Our target was a YhcH/YjgK/YiaL family protein from Prolixibacteraceae, or possibly one domain of it.

Target sequence: MITDQLKTLYRYKALFPELYNYLLQNDINSLGFGKHEISDTLFVLVNEYETNTNDIDILENHLKYIDFQIILAGSEKVALADSYISMHKQYDNEADYELVKAYPFFLNFTKNSFMVFYPNEYHHPGIIANKPEKVKKIVFKIKI

The site spanned strands and adjoining loops, mixing charged, aromatic and aliphatic side chains. Against it stood a 66-residue minibinder.

Starting sequence: SEAERIIKKAKEVEKRYKKQGLSPLNALLQLRALQKRAKKLKDPKERKRAAKELEKRFAAIGMNAD

Predicted complex (target, then binder):
Amino acid sequence: MITDQLKTLYRYKALFPELYNYLLQNDINSLGFGKHEISDTLFVLVNEYETNTNDIDILENHLKYIDFQIILAGSEKVALADSYISMHKQYDNEADYELVKAYPFFLNFTKNSFMVFYPNEYHHPGIIANKPEKVKKIVFKIKI
Amino acid sequence: SEAERIIKKAKEVEKRYKKQGLSPLNALLQLRALQKRAKKLKDPKERKRAAKELEKRFAAIGMNAD
Repeated sequence: MITDQLKTLYRYKALFPELYNYLLQNDINSLGFGKHEISDTLFVLVNEYETNTNDIDILENHLKYIDFQIILAGSEKVALADSYISMHKQYDNEADYELVKAYPFFLNFTKNSFMVFYPNEYHHPGIIANKPEKVKKIVFKIKI
Repeated sequence: SEAERIIKKAKEVEKRYKKQGLSPLNALLQLRALQKRAKKLKDPKERKRAAKELEKRFAAIGMNAD
């Protein structure tokens, strides 16, 4: 897992070269909601949601794609774990997710920062940090 | 009615999940919140109608209603 500020993103260009070039050439704040295909190995999801405190011990995982998440507006907490207690929803190969029950730890996630989740880095974003608020988020999906 | 508002929101969650990239976990959490609201409806017929619609929306995103 990686968490850092967007202003330091240049440090990661060797890890994510296609994403880095896309961010240099495109204004992500102007992307419409929904899915945007960039290449055979990279797509972008633009979403908005309200933060809440529901089921914070249920975390998700992806096996086919790396999540590179950027908050464009608002703030949240993210529940995190590197292991789990039990399977809550078995892996769905078509949708590339599974849900687990875990004992999480928490990090703050604010605008102008990013988080990267590799396979088996369990996460539950969208948790209330200070107050319920709307979060606008962009998620780059990088094929493994 | 409150039941109709719950049903409308539940259909919006399915649409966002299937067409607009809402994550499976986020979709599940939103449907569970609507399920809690539906359980608080006082009219038994409206409560049953909302619960039945929510069951369909959970199934449409590949999940259980509990």

The binder's second helix set Pro24, Leu25, Leu29 and Arg32 against the site. Binder Arg16 and Gly21 supplied hydrogen bonds, and Met63 met the target's Tyr97. Every structure and outcome here was computed rather than measured.

We began with L25M and L29V. Binder Leu25 lay against the target's Glu60, Leu99 and His124, and Leu29 against Asn54, Asp55 and His124. This form was predicted to perform worse than the start. It found no reliable placement, so neither substitution could be singled out.

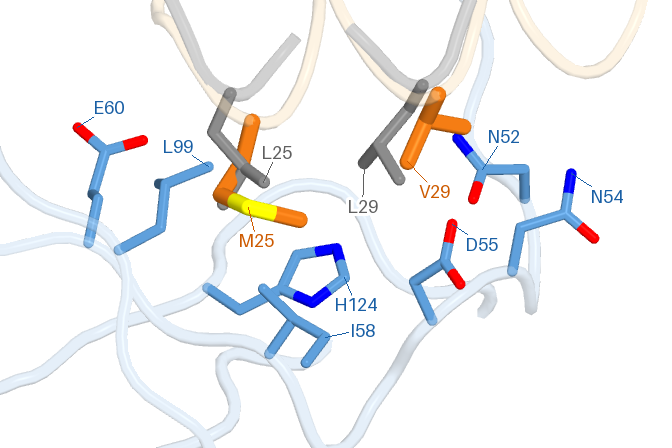
L25M and L29V near target Asn54, Glu60 and His124, with old side chains gray, new ones orange and target residues blue. Only one of the repeated predictions is pictured each time, with dashes for its possible hydrogen bonds; the text counts only contacts that most of the models share.

Round two paired L25V, at that same leucine, with N26M, where the asparagine only grazed the target's Tyr49. With these in place, the start was outperformed in the prediction, and we kept both. Val25 retained the leucine's partners, added Ile58 and hydrogen-bonded through its backbone to Glu60. Met26 reached Tyr49, Pro125 and Gly126, while binder Leu22 gained Tyr49 and Ser23 bonded to Glu60. Perhaps the shorter valine let the helix settle while methionine covered a nonpolar patch.

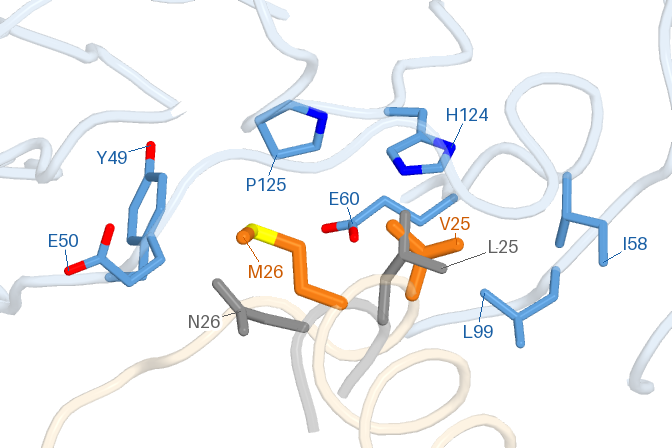
L25V and N26M with target Tyr49, Ile58, Glu60 and Pro125.

Next came Q20L and M26K. The loop's Gln20 touched target Gly34 and made a backbone hydrogen bond to Asn47; Met26 held its new patch. Placed in the best design so far, the pair shifted predicted binding very unfavorably. No dependable pose emerged, possibly because lysine brought charge onto that patch.

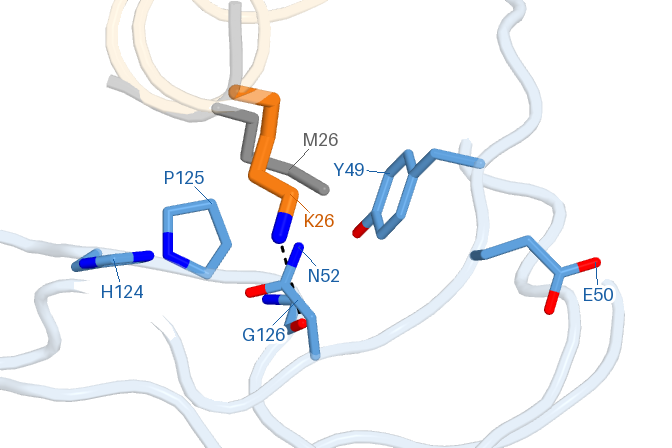
M26K beside target Tyr49, Pro125 and Gly126.

Round four tried P24M and L28F in the second helix. Pro24 rested on the target's Glu60, His62 and Tyr97, and Leu28 brushed His88 and Leu99. This form performed far worse in the model and had no credible placement. Two larger side chains may have crowded the site.

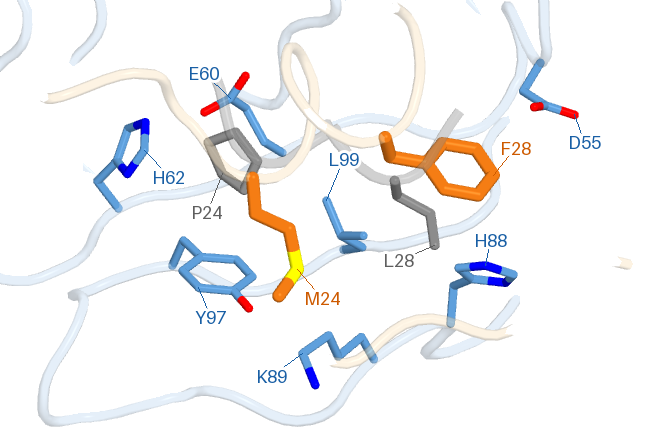
P24M and L28F with target His88, Tyr97 and Leu99.

Then G21Q replaced the loop glycine whose backbone bonded to target Asn47. The best design so far remained the better predicted binder by a wide margin. The variant's position was uncertain, leaving no contacts to explain why.

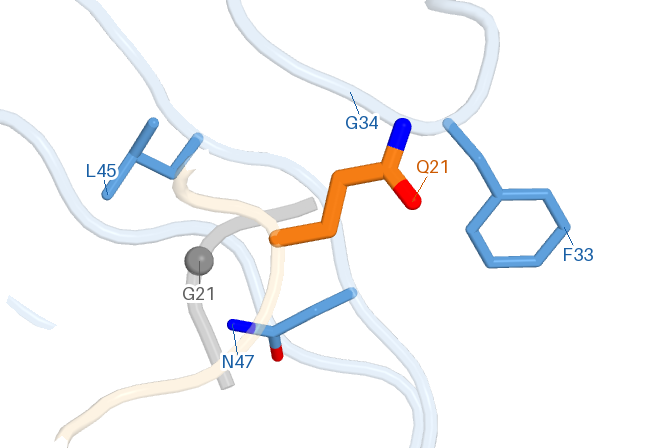
G21Q near target Phe33, Leu45 and Asn47.

Round six combined Y17F, L22F and P24L. Tyr17 skimmed the target's Ala95 and Tyr97, Leu22 lay on Tyr49, and Pro24 sat as before. Together they shifted predicted binding unfavorably. Phe17 met Tyr97, Phe22 kept Tyr49, and Leu24 touched Lys89, Tyr97 and Leu99, with a backbone bond to Glu60. Binder Met63 moved from Tyr97 to Leu99. These contacts did not explain the decline.

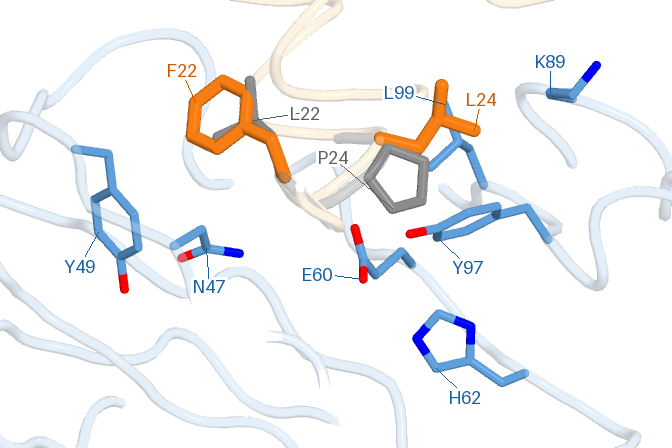
P24L and L22F with target Tyr49, Glu60 and Tyr97.

Q20Y followed, at the glutamine touching target Gly34 and Asn47. This form was predicted to outperform the best design so far, and it was carried forward. Tyr20 lay against Phe33, Gly34 and Asn47. Binder Arg16 gained a hydrogen bond to Asn47 as Gly21 lost its own. The broad aromatic ring probably covered this surface better than glutamine had.

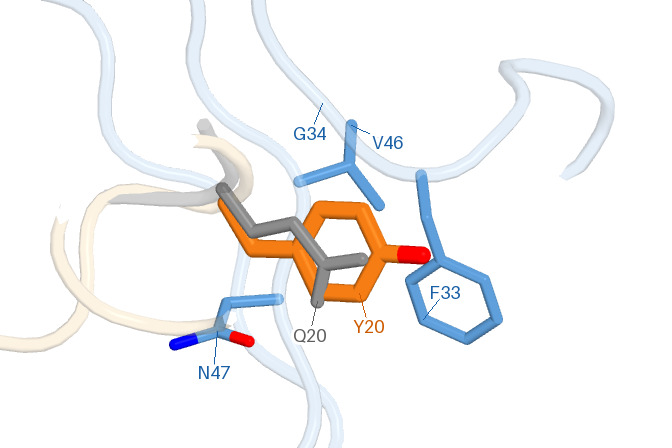
Q20Y beside target Phe33, Gly34 and Asn47.

Round eight returned to G21Q, with the glycine now only grazing target Leu45 and Asn47. The best design so far stayed far ahead in the prediction. Gln21 touched Phe33 and formed a backbone-to-backbone hydrogen bond with Glu48. But binder Tyr20 traded Phe33 and Asn47 for Lys35 and Leu45, and Arg16 lost Asn47. In this setting, the rearrangement apparently cost more than it gained.

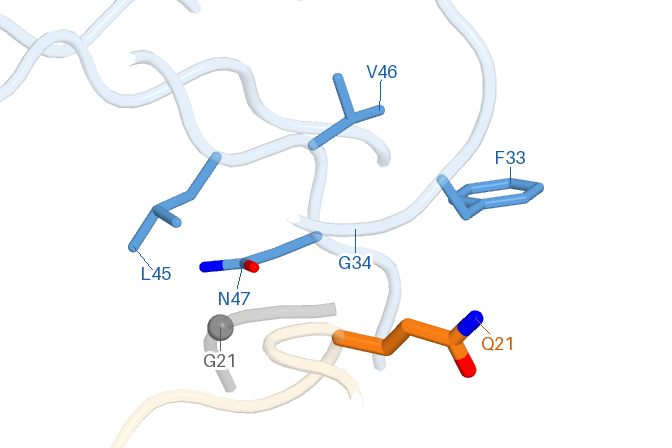
G21Q with target Phe33, Gly34, Leu45 and Asn47.

Round nine brought R16M, M26F and Q30R. Arg16 bonded to the target's Asn47 and the Glu48 backbone, Met26 covered the Tyr49 patch, and Gln30 brushed Glu50 and Asn52. Predicted binding shifted sharply for the worse, with no settled pose. Methionine could not replace arginine's hydrogen bonds, though any of the three might have been responsible.

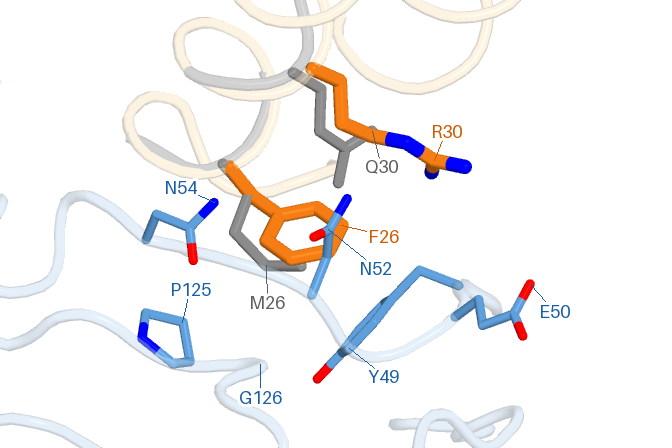
M26F and Q30R near target Tyr49, Glu50 and Asn52.

Next, K15R accompanied G21Q. Lys15 had no steady partner, and Gly21 still skimmed target Leu45 and Asn47. This form was modelled as far worse than the best design so far. Arg15 found no lasting partner either, and the loop rearranged as in round eight, suggesting the arginine changed little.

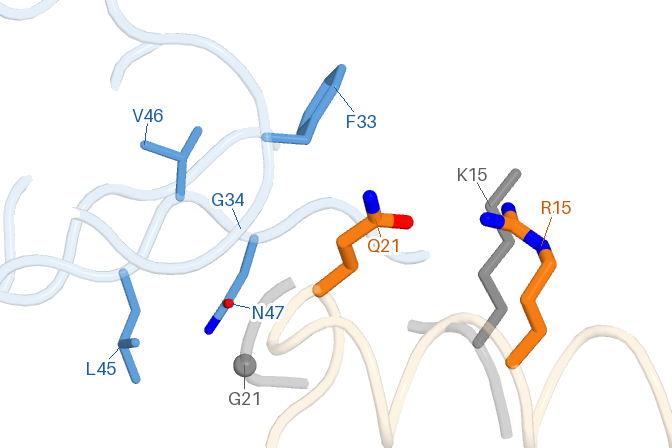
G21Q and K15R, with target Phe33, Leu45 and Asn47.

Round eleven tried L22R and R32D. Leu22 leaned on target Tyr49, and Arg32 hydrogen-bonded to His88. The best design so far was expected to bind far better, and the variant could not be placed reliably. Aspartate may have been repelled by the target's nearby Asp55, while arginine charged a hydrophobic contact.

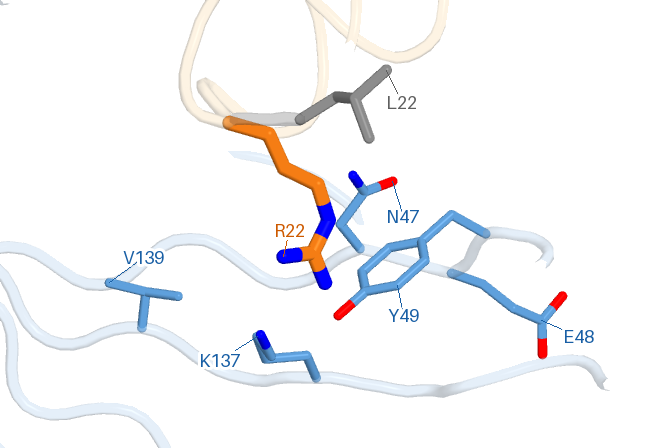
L22R, laid onto the earlier design's pose, near target Asn47, Glu48 and Tyr49.

Then came K19T, G21Q and L29V. Lys19 grazed the target's Gly34 and Lys35, Gly21 grazed Leu45 and Asn47, and Leu29 touched Asn54 and Asp55. The trio shifted predicted binding favorably, and all three were kept. Thr19 remained peripheral, Gln21 and Tyr20 rearranged as in round eight, Val29 held only Asn54, and binder Leu28 gained Ile58. Since G21Q alone had failed, one or both companions made the difference. Perhaps the smaller valine gave the helix room to accommodate the altered loop.

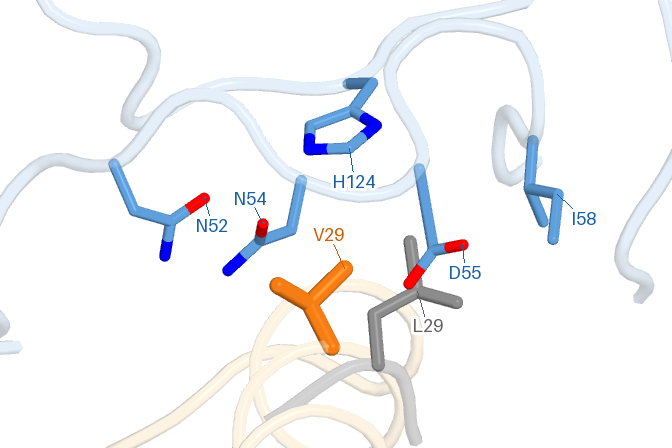
L29V with target Asn54, Asp55 and Ile58.

Round thirteen combined R16H, P24W and R32K. Arg16 now just brushed target Glu48, Pro24 rested on Tyr97, and Arg32 formed a salt bridge with Asp55. This form performed far worse in the prediction and had no trustworthy pose. Tryptophan's bulk was a plausible, unproven cause.

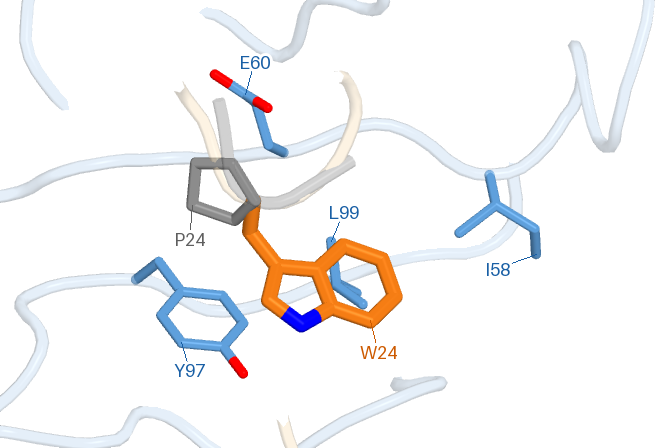
P24W near target Glu60, Tyr97 and Leu99.

R16K and M26L followed, at that lightly engaged arginine and the methionine on target Tyr49, Pro125 and Gly126. The best design so far was roughly matched as a predicted binder, and stayed in place. Lys16 bonded to the Glu48 backbone, and Leu26 kept Tyr49 and Pro125. Both substitutions preserved their chemical character, which probably explained the tolerance.

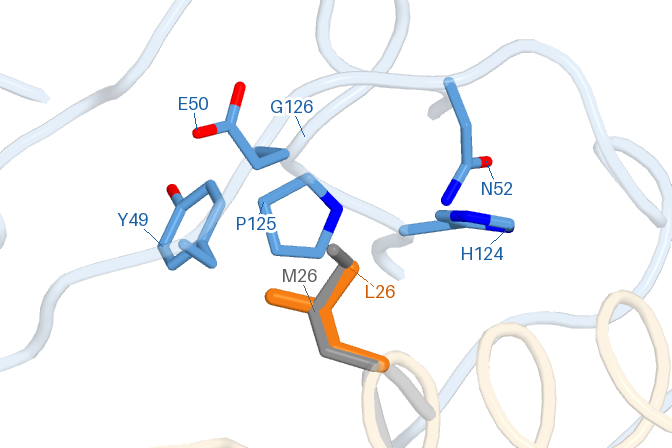
M26L beside target Tyr49, Pro125 and Gly126.

Round fifteen tried L22K and M26F, replacing two residues that touched target Tyr49. They shifted predicted binding very unfavorably. Lys22 left Tyr49 for Asn47 and the Glu48 backbone, and Phe26 lost Pro125. Binder Tyr20 also lost Lys35 and Leu45, and Gln21 lost Phe33. Disturbing the hydrophobic pair seemed to unsettle the loop.

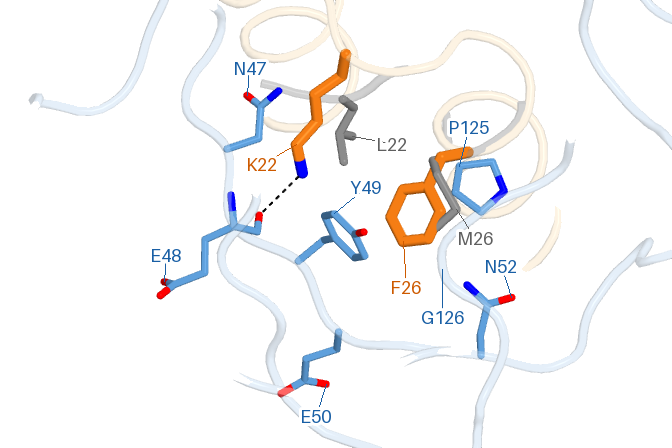
M26F and L22K with target Asn47, Tyr49 and Pro125.

Round sixteen paired Y20E with P24Y. Tyr20 covered the target's Gly34, Lys35 and Leu45, and Pro24 sat on Tyr97. This form was predicted to perform worse than the best design so far. Glu20 made a salt bridge with Lys35 and Tyr24 touched Tyr97 and Leu99, but the binder shifted, and its Gln21 lost Phe33 and Glu48 while Leu22 lost Tyr49. The new contacts apparently could not compensate.

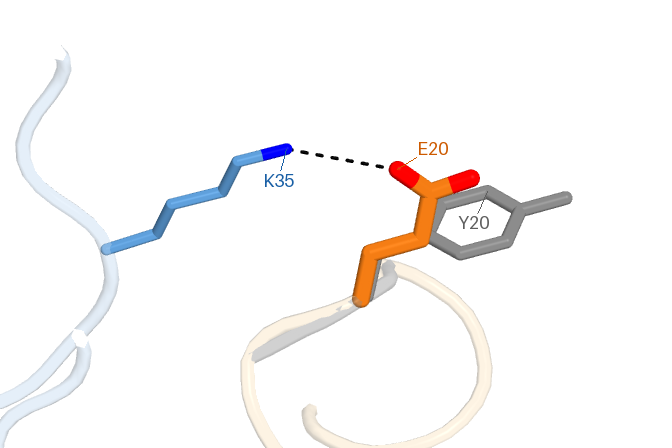
Y20E near target Lys35, with the old binder laid onto the new pose.

The best design overall therefore came from round twelve, carrying K19T, Q20Y, G21Q, L25V, N26M and L29V. Its interface was modelled with confidence, and it was predicted to bind far better than the start.

Final sequence: SEAERIIKKAKEVEKRYKTYQLSPVMALVQLRALQKRAKKLKDPKERKRAAKELEKRFAAIGMNAD

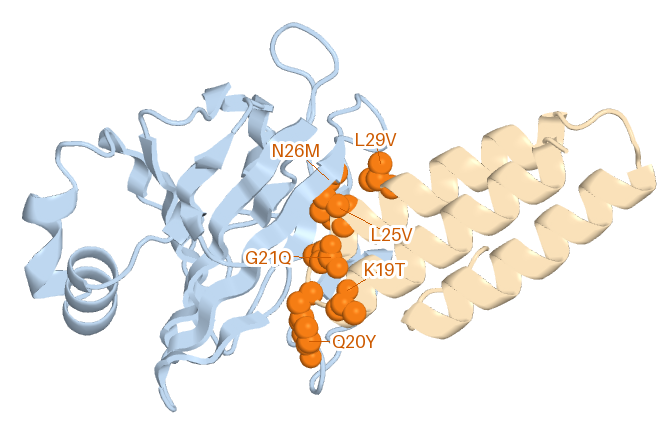
The final complex, with the target pale blue, the binder pale orange and side chains differing from the start as orange spheres.

So what did this target want? The predictions favored an interface carried by the binder's loop and second helix. At position 20 they favored tyrosine, against target Gly34, Lys35 and Leu45. Glutamine at 21 met Phe33 and the Glu48 backbone, but paid off only alongside Thr19 and Val29. Leucine at 22 and methionine or leucine at 26 suited target Tyr49, and a compact valine at 25 fitted among Ile58, Glu60, Leu99 and His124. Binder Ser23 bonded to Glu60, Arg32 paired with Asp55, and Pro24 and Met63 met Tyr97.

The predictions disfavored designs with positive charge at 22 or 26, phenylalanine at either, larger residues replacing Pro24, or a replacement for Arg32. Those substitutions always came with others, so each warning remained tentative.